The binder, an antibody Fv, covers a mixed surface of strands and loops on a CXXC motif containing zinc binding protein from Plagiorchiida, where nonpolar side chains lie among cysteines and charged residues. Nothing here comes from a binding experiment: every structure and outcome is computed. Residues are numbered sequentially along each chain, not by an antibody scheme.

Target sequence: MRIGLQLKCDLTNLTDLLPSGQDFRWYVQVRCSNCGQESPDMVYICPGERVALKDSRGDASLTIRCKFCNRVSSVDLLSETQAAYTAEDSGQFKTIVVFECRGLELLKFSPRVGWTARGVTSDTLFSDVSLTDNNWCDYDDSGQCEVNIFNVESRFVKLT

Starting design: VH: QVQLQQSGGGSVKPGGSLKLSCSASGFTISEHWMSWVRQTPEKRLEWVASMDTDGDTFYPDTVKGRFTISRDTVKNIVYLQMSSLRSEDTAMYYCVRENGYLDYWGQGTTVTVSS VL: DVLLTQTPLSLPVSLGEQASISCRSSQSLVDVFGNNDLEWYLQKPGQSPKLLIYKVSNRASGVPDRFSGSGSGTDFTLKISRVEAEDLGIYYCFQSKGITDTFGGGTKLEIK

Computed backbone of the complex, before any changes:
Amino acid sequence: MRIGLQLKCDLTNLTDLLPSGQDFRWYVQVRCSNCGQESPDMVYICPGERVALKDSRGDASLTIRCKFCNRVSSVDLLSETQAAYTAEDSGQFKTIVVFECRGLELLKFSPRVGWTARGVTSDTLFSDVSLTDNNWCDYDDSGQCEVNIFNVESRFVKLT
Amino acid sequence: QVQLQQSGGGSVKPGGSLKLSCSASGFTISEHWMSWVRQTPEKRLEWVASMDTDGDTFYPDTVKGRFTISRDTVKNIVYLQMSSLRSEDTAMYYCVRENGYLDYWGQGTTVTVSS
Amino acid sequence: DVLLTQTPLSLPVSLGEQASISCRSSQSLVDVFGNNDLEWYLQKPGQSPKLLIYKVSNRASGVPDRFSGSGSGTDFTLKISRVEAEDLGIYYCFQSKGITDTFGGGTKLEIK
């Protein structure tokens, strides 16, 4: 089953909010679809830690065996579906990546660190953007303006 | 009463093939994970194959592509097809049932791979 | 792959003494659901292996309370408070985190 991760935030003078690089970690809470057991903490999926799986479609995956019901489940990150959150998206939910889930439900996402963004008018690259506090701000010297990310929200939606 | 009766072992030269059988009684094999575990002459235990209740199979890299676990749910038999055998595959092979842990082990079947 | 290293490889003890066996994992055995997926098995002479301990510290049915397991993450210990003659055999730790299962190298418990 394909599950879209949607992001919503308010961008000021920024565009192209993206996770950066092969070491970016997608922190998610999961639940076993068969028995309802939830992960007590976040787990992560990382492109740089890719393991080749039979029938996998993604660059990275999480494969688990539920010890309560003994079923094998997986989540594959579909990197070809990754999209930037742009200035045009500001204030709206946009699907930024798709997961292929088998036997697992995705409950929550934690955006944390490792994001990049660009100044709208200056094209200045901002690296190592942290969304841990669901906000971020800086100053764009080239654009002579403040840059902000506020009101960060996320959700998972089942795709048809 | 749960029983696992194994057969099909023997001696074979490198590159050869063998098929091991495990006849189950007292339970339905499709309702449990079934596994093969081998014990080397040095007494090391190695997991080599599993099949889940849906019929999906799992192998370590050491045997992937050479070993195939299968089942006959009508006869209640689990098989291990071994191909391209090497001297390091010489071991006692156990058929094992799993219910959260490895709860029933067969008596073992010896496989010897030598020139 | 998860590697399990057992120490010692051979453990001679006198009857009534305590025995302690160590198992170290190359990575944390805490699974996605918070379980430490570490088990202990005993193979007595001439027998197939049998479960002693599951999820680190839970004794299987029929296992005497002189057996105890402890540890978390990467370091695990099996203790036998007073060794009896029936405890003779080879002890294996086992991990079943994820889909790749591995055994420790074994510890042979011998009566002096």

At the start, light-chain V32 and F33 of CDR-L1 rest against the target around I64, while light-chain D37 and S96 meet target K67. Heavy-chain E98 and D54 form salt bridges with target R65 and R71, respectively. Heavy-chain W33 and F58 and light-chain I99 gather around target V72.

## Mutant 1

Heavy-chain F58→L with light-chain D31→Y and V32→L ranks far worse than the starting design. Beforehand, F58 lies against target V72, V32 against target V43 and I64, and D31 only grazes target K67. The mutant has no reliable pose, so its contacts cannot be read and no single edit can be blamed.

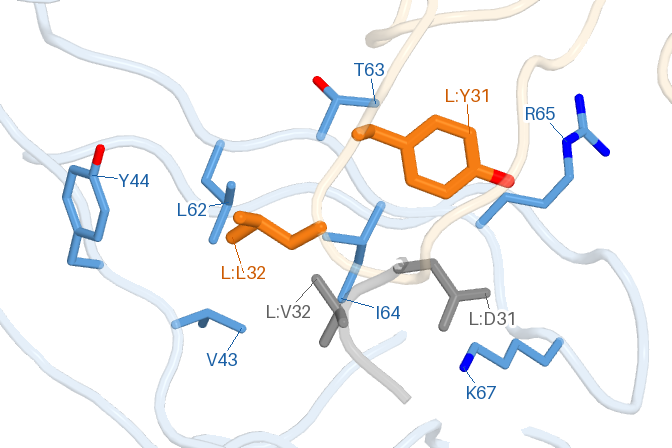
Light-chain V32→L and D31→Y near target V43, I64 and K67, with old side chains gray, new ones orange and target residues blue. Only one of the repeated predictions is pictured each time, with dashes for its possible hydrogen bonds; only those that persist from model to model count as bonds in the text.

## Mutant 2

Light-chain N35→L and T100→L leave the ranking about the same. Leucine 35 packs against target F68, which the asparagine merely brushed, and position 100 makes no lasting target contact either way. The new nonpolar contact brings no evident gain, and neither edit is kept.

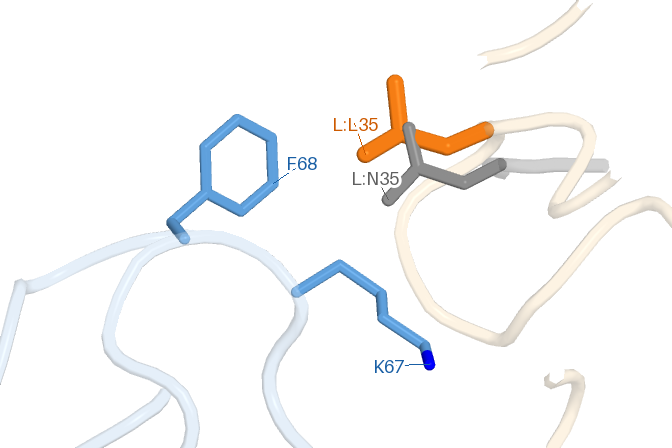
Light-chain N35→L beside target K67 and F68.

## Mutant 3

Light-chain V32→P gives a far poorer predicted binder. The valine sits against target V43 and I64, whereas the proline mutant cannot be placed with confidence. Proline restricts the backbone and lacks an amide hydrogen, so it may distort CDR-L1 as well as changing this nonpolar fit.

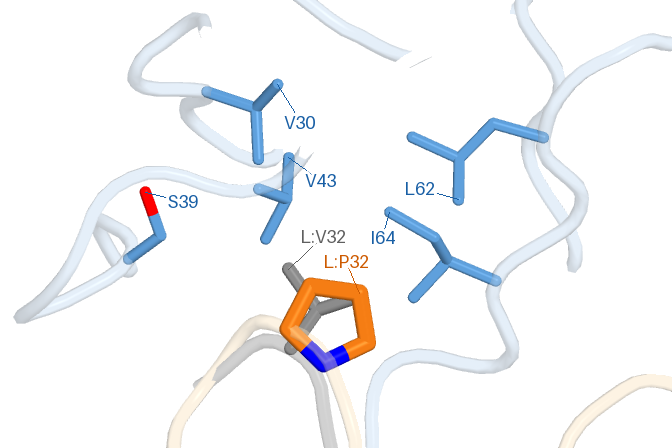
Light-chain V32→P near target V43, L62 and I64.

## Mutant 4

With heavy-chain E98→T and light-chain F33→M and G34→E, the design is predicted to bind far worse. The edits remove the acid that pairs with target R65 and the ring lying among target C32, Q37, E38, I64, C66 and F68, and add a charge near target P40. No dependable pose emerges, and any of these changes could be responsible.

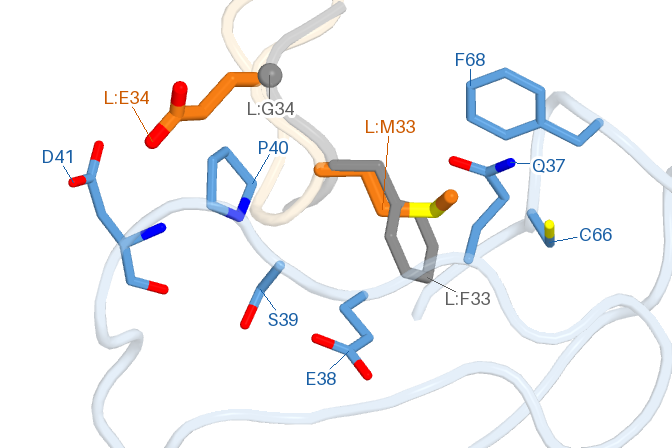
Light-chain F33→M and G34→E, laid onto the earlier design's pose, near target E38, P40 and F68.

## Mutant 5

Light-chain V32→I together with I99→V ranks lower. Isoleucine 32 keeps target V43 and I64 and also reaches V30, while the shorter valine 99 in CDR-L3 keeps target V72 but loses T63. Either crowding at 32 or thinner packing at 99 could explain the drop.

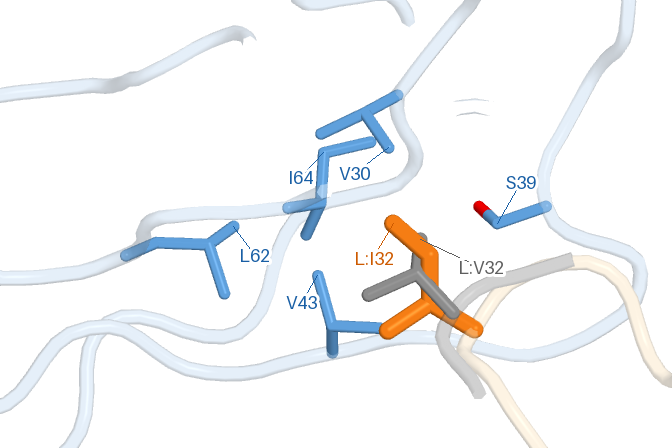
Light-chain V32→I among target V30, V43 and I64.

## Mutant 6

The light-chain edits G34→N, D37→F and S96→N rank worse. N34 packs on target P40, and F37 lies against target K67 as the aspartate did. N96 touches target R65 and still hydrogen-bonds to K67, but the backbone hydrogen bond made at S96 is gone. That loss may matter, since new salt bridges from heavy-chain D56 to target R102 and light-chain D101 to target R65 do not rescue the mutant.

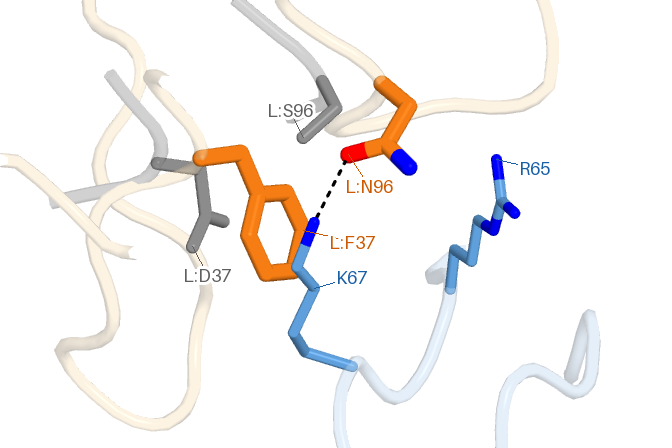
Light-chain S96→N and D37→F beside target R65 and K67.

## Mutant 7

Heavy-chain E98→D is predicted to bind better. This CDR-H3 residue keeps its salt bridge with target R65 and adds a backbone hydrogen bond to it. Aspartate carries the same charge on a side chain one methylene shorter, which plausibly lets the arginine settle closer to the loop. This mutant becomes the working design.

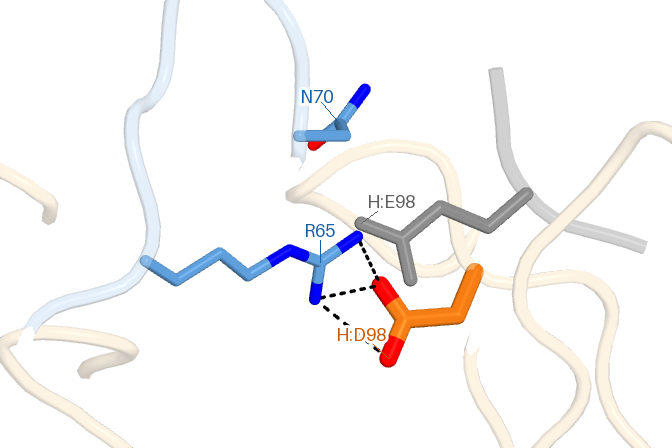
Heavy-chain E98→D beside target R65 and N70.

## Mutant 8

Light-chain F33→T ranks far below the working design, and no trustworthy pose is found. The phenylalanine spans a broad patch, from target Q37 and E38 to C66 and F68. A small, polar threonine probably cannot fill that space, and because the edit stands alone, it marks F33 as central to the predicted interface.

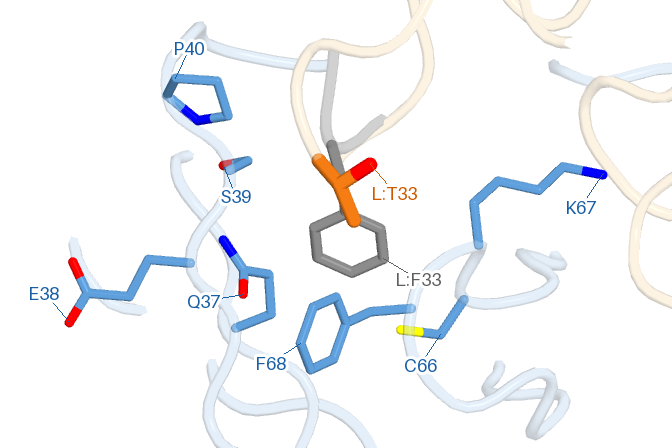
Light-chain F33→T near target Q37, E38, C66 and F68.

## Mutant 9

Light-chain D37→L with T100→L is predicted to bind about as well as the working design. Leucine 37 rests on target K67 as the aspartate did, and position 100 stays clear of the target. A charge at 37 thus seems dispensable here, perhaps because lysine's hydrocarbon stem also accepts a nonpolar neighbor. The edits are not carried forward.

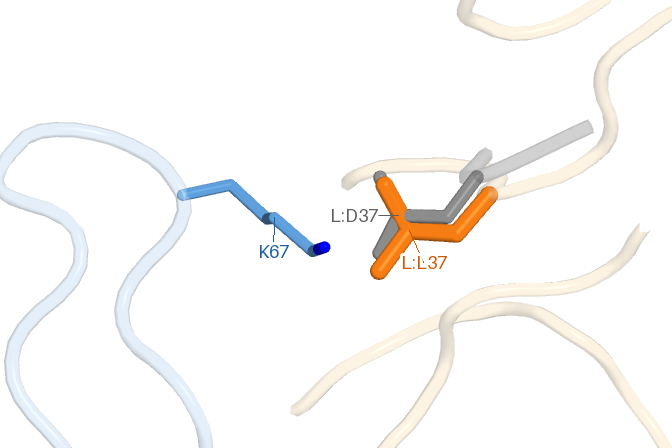
Light-chain D37→L against target K67.

## Mutant 10

A far poorer predicted binder results from light-chain V32→A, G34→R and D37→N. Alanine only skims target V43 and I64, where valine packed. R34 lies on target P40 and forms a salt bridge with D41, and N37 stays on target K67. Light-chain N35 also settles against K67, while light-chain F33 gains target S39 but loses C32 and C66. CDR-L1 appears to shift out of its nonpolar seat, at a cost the new salt bridge does not repay.

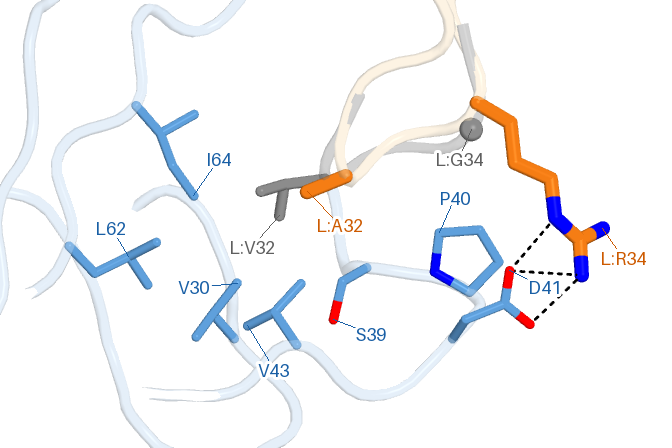
Light-chain V32→A and G34→R near target P40, D41, V43 and I64.

## Mutant 11

Heavy-chain F58→W plus light-chain F33→Y and S96→L ranks far lower. The edits enlarge the ring on target V72, add a hydroxyl to the ring beside target C66 and F68, and remove a hydroxyl next to target K67. Crowding or lost hydrogen bonding could be at fault, but the pose is too uncertain to tell.

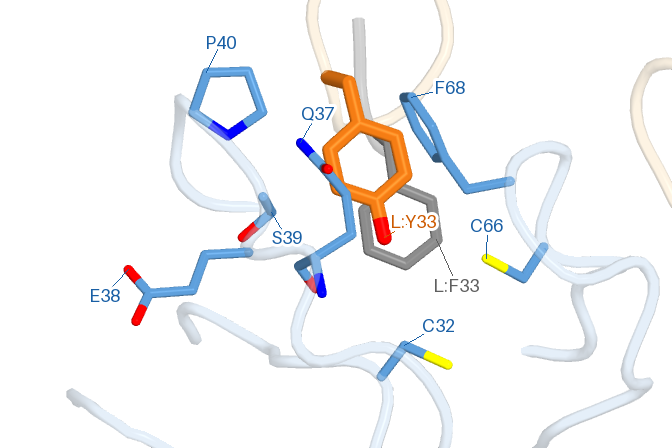
Light-chain F33→Y, laid onto the earlier design's pose, among target C32, E38, C66 and F68.

## Mutant 12

Light-chain I99→L and T100→L together rank higher and enter the working design. Leucine 99 keeps target T63 and V72 but gives up a contact that isoleucine makes with R65, and L100 has no persistent target contact. The contacts do not explain the gain. Since T100→L appears in earlier mutants with unchanged rank, leucine's shape at 99 is the likelier cause, though it is not tested alone.

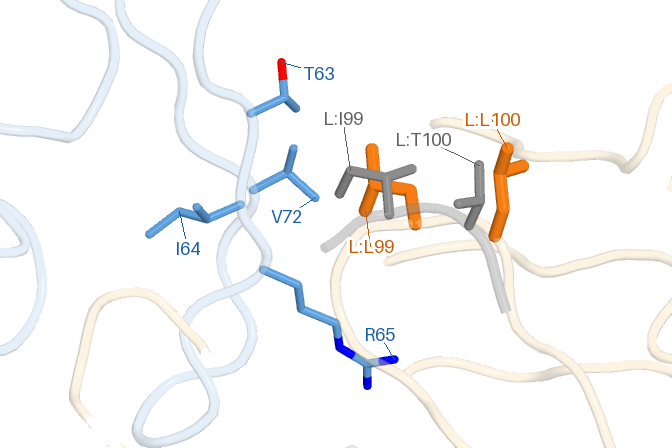
Light-chain I99→L and T100→L near target T63, R65 and V72.

## Mutant 13

Heavy-chain W33→M with light-chain N35→Q and L99→I is predicted to bind worse. The tryptophan in CDR-H1 packs on target R65 and V72 and hydrogen-bonds to the backbone of N70, whereas methionine retains only R65. Q35 still meets target F68 and I99 still meets T63 and V72, but light-chain F33 loses target C32. Losing the indole is a plausible cause, although the return to isoleucine may contribute.

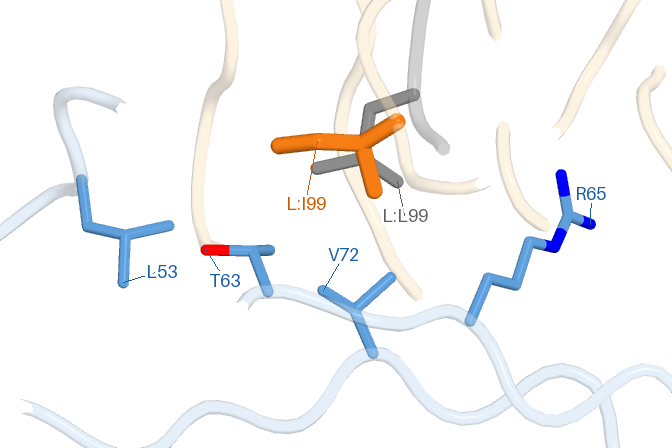
Light-chain L99→I beside target T63, R65 and V72.

## Mutant 14

Heavy-chain T53→L with light-chain N35→L and K97→V makes a better predicted binder, and all three edits are kept. In CDR-H2, leucine 53 packs on target N70 and R71, where threonine scarcely reached R71. L35 stays on target F68, position 97 has no stable target contact, and heavy-chain D61 gains a salt bridge with target K54. The added packing at 53 may help, but the edits' shares cannot be separated.

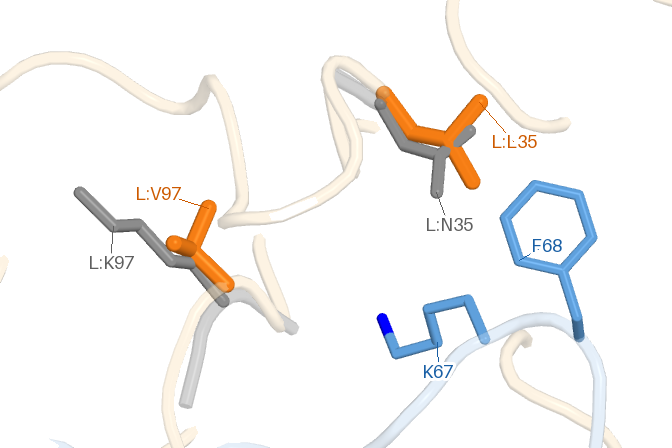
Light-chain N35→L and K97→V, with target K67 and F68.

## The final design and its target

Mutant 14 is the best design overall, ranking far above the start with a confidently modelled interface. It carries heavy-chain T53→L and E98→D and light-chain N35→L, K97→V, I99→L and T100→L.

Final design: VH: QVQLQQSGGGSVKPGGSLKLSCSASGFTISEHWMSWVRQTPEKRLEWVASMDLDGDTFYPDTVKGRFTISRDTVKNIVYLQMSSLRSEDTAMYYCVRDNGYLDYWGQGTTVTVSS VL: DVLLTQTPLSLPVSLGEQASISCRSSQSLVDVFGLNDLEWYLQKPGQSPKLLIYKVSNRASGVPDRFSGSGSGTDFTLKISRVEAEDLGIYYCFQSVGLLDTFGGGTKLEIK

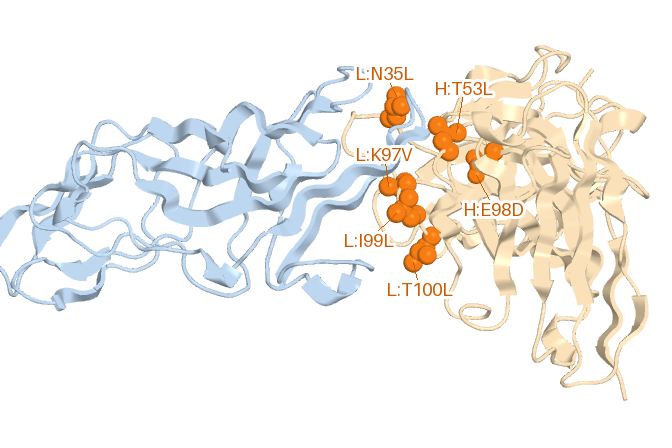
The final complex, with the target pale blue, the binder pale orange and side chains that differ from the start as orange spheres.

The predictions favor a close nonpolar fit from CDR-L1, with light-chain V32 against target V43, L62 and I64, and light-chain F33 beside target C66 and F68. Every mutant altering either position ranks lower, and proline at 32 and threonine at 33 are each very costly alone.

Along target R65 to V72, they favor the short acid heavy-chain D98 at R65. The best design also retains light-chain S96 for hydrogen bonds to K67, heavy-chain D54 opposite R71, and heavy-chain W33 and F58 on V72. Leucines at heavy-chain 53 and light-chain 99 suit this stretch, though the evidence comes from combined edits. Light-chain 35 and 37 appear more tolerant.

The predictions argue against shrinking the aromatic anchors, disturbing the seat of CDR-L1, or trading established packing and hydrogen bonds for salt bridges elsewhere.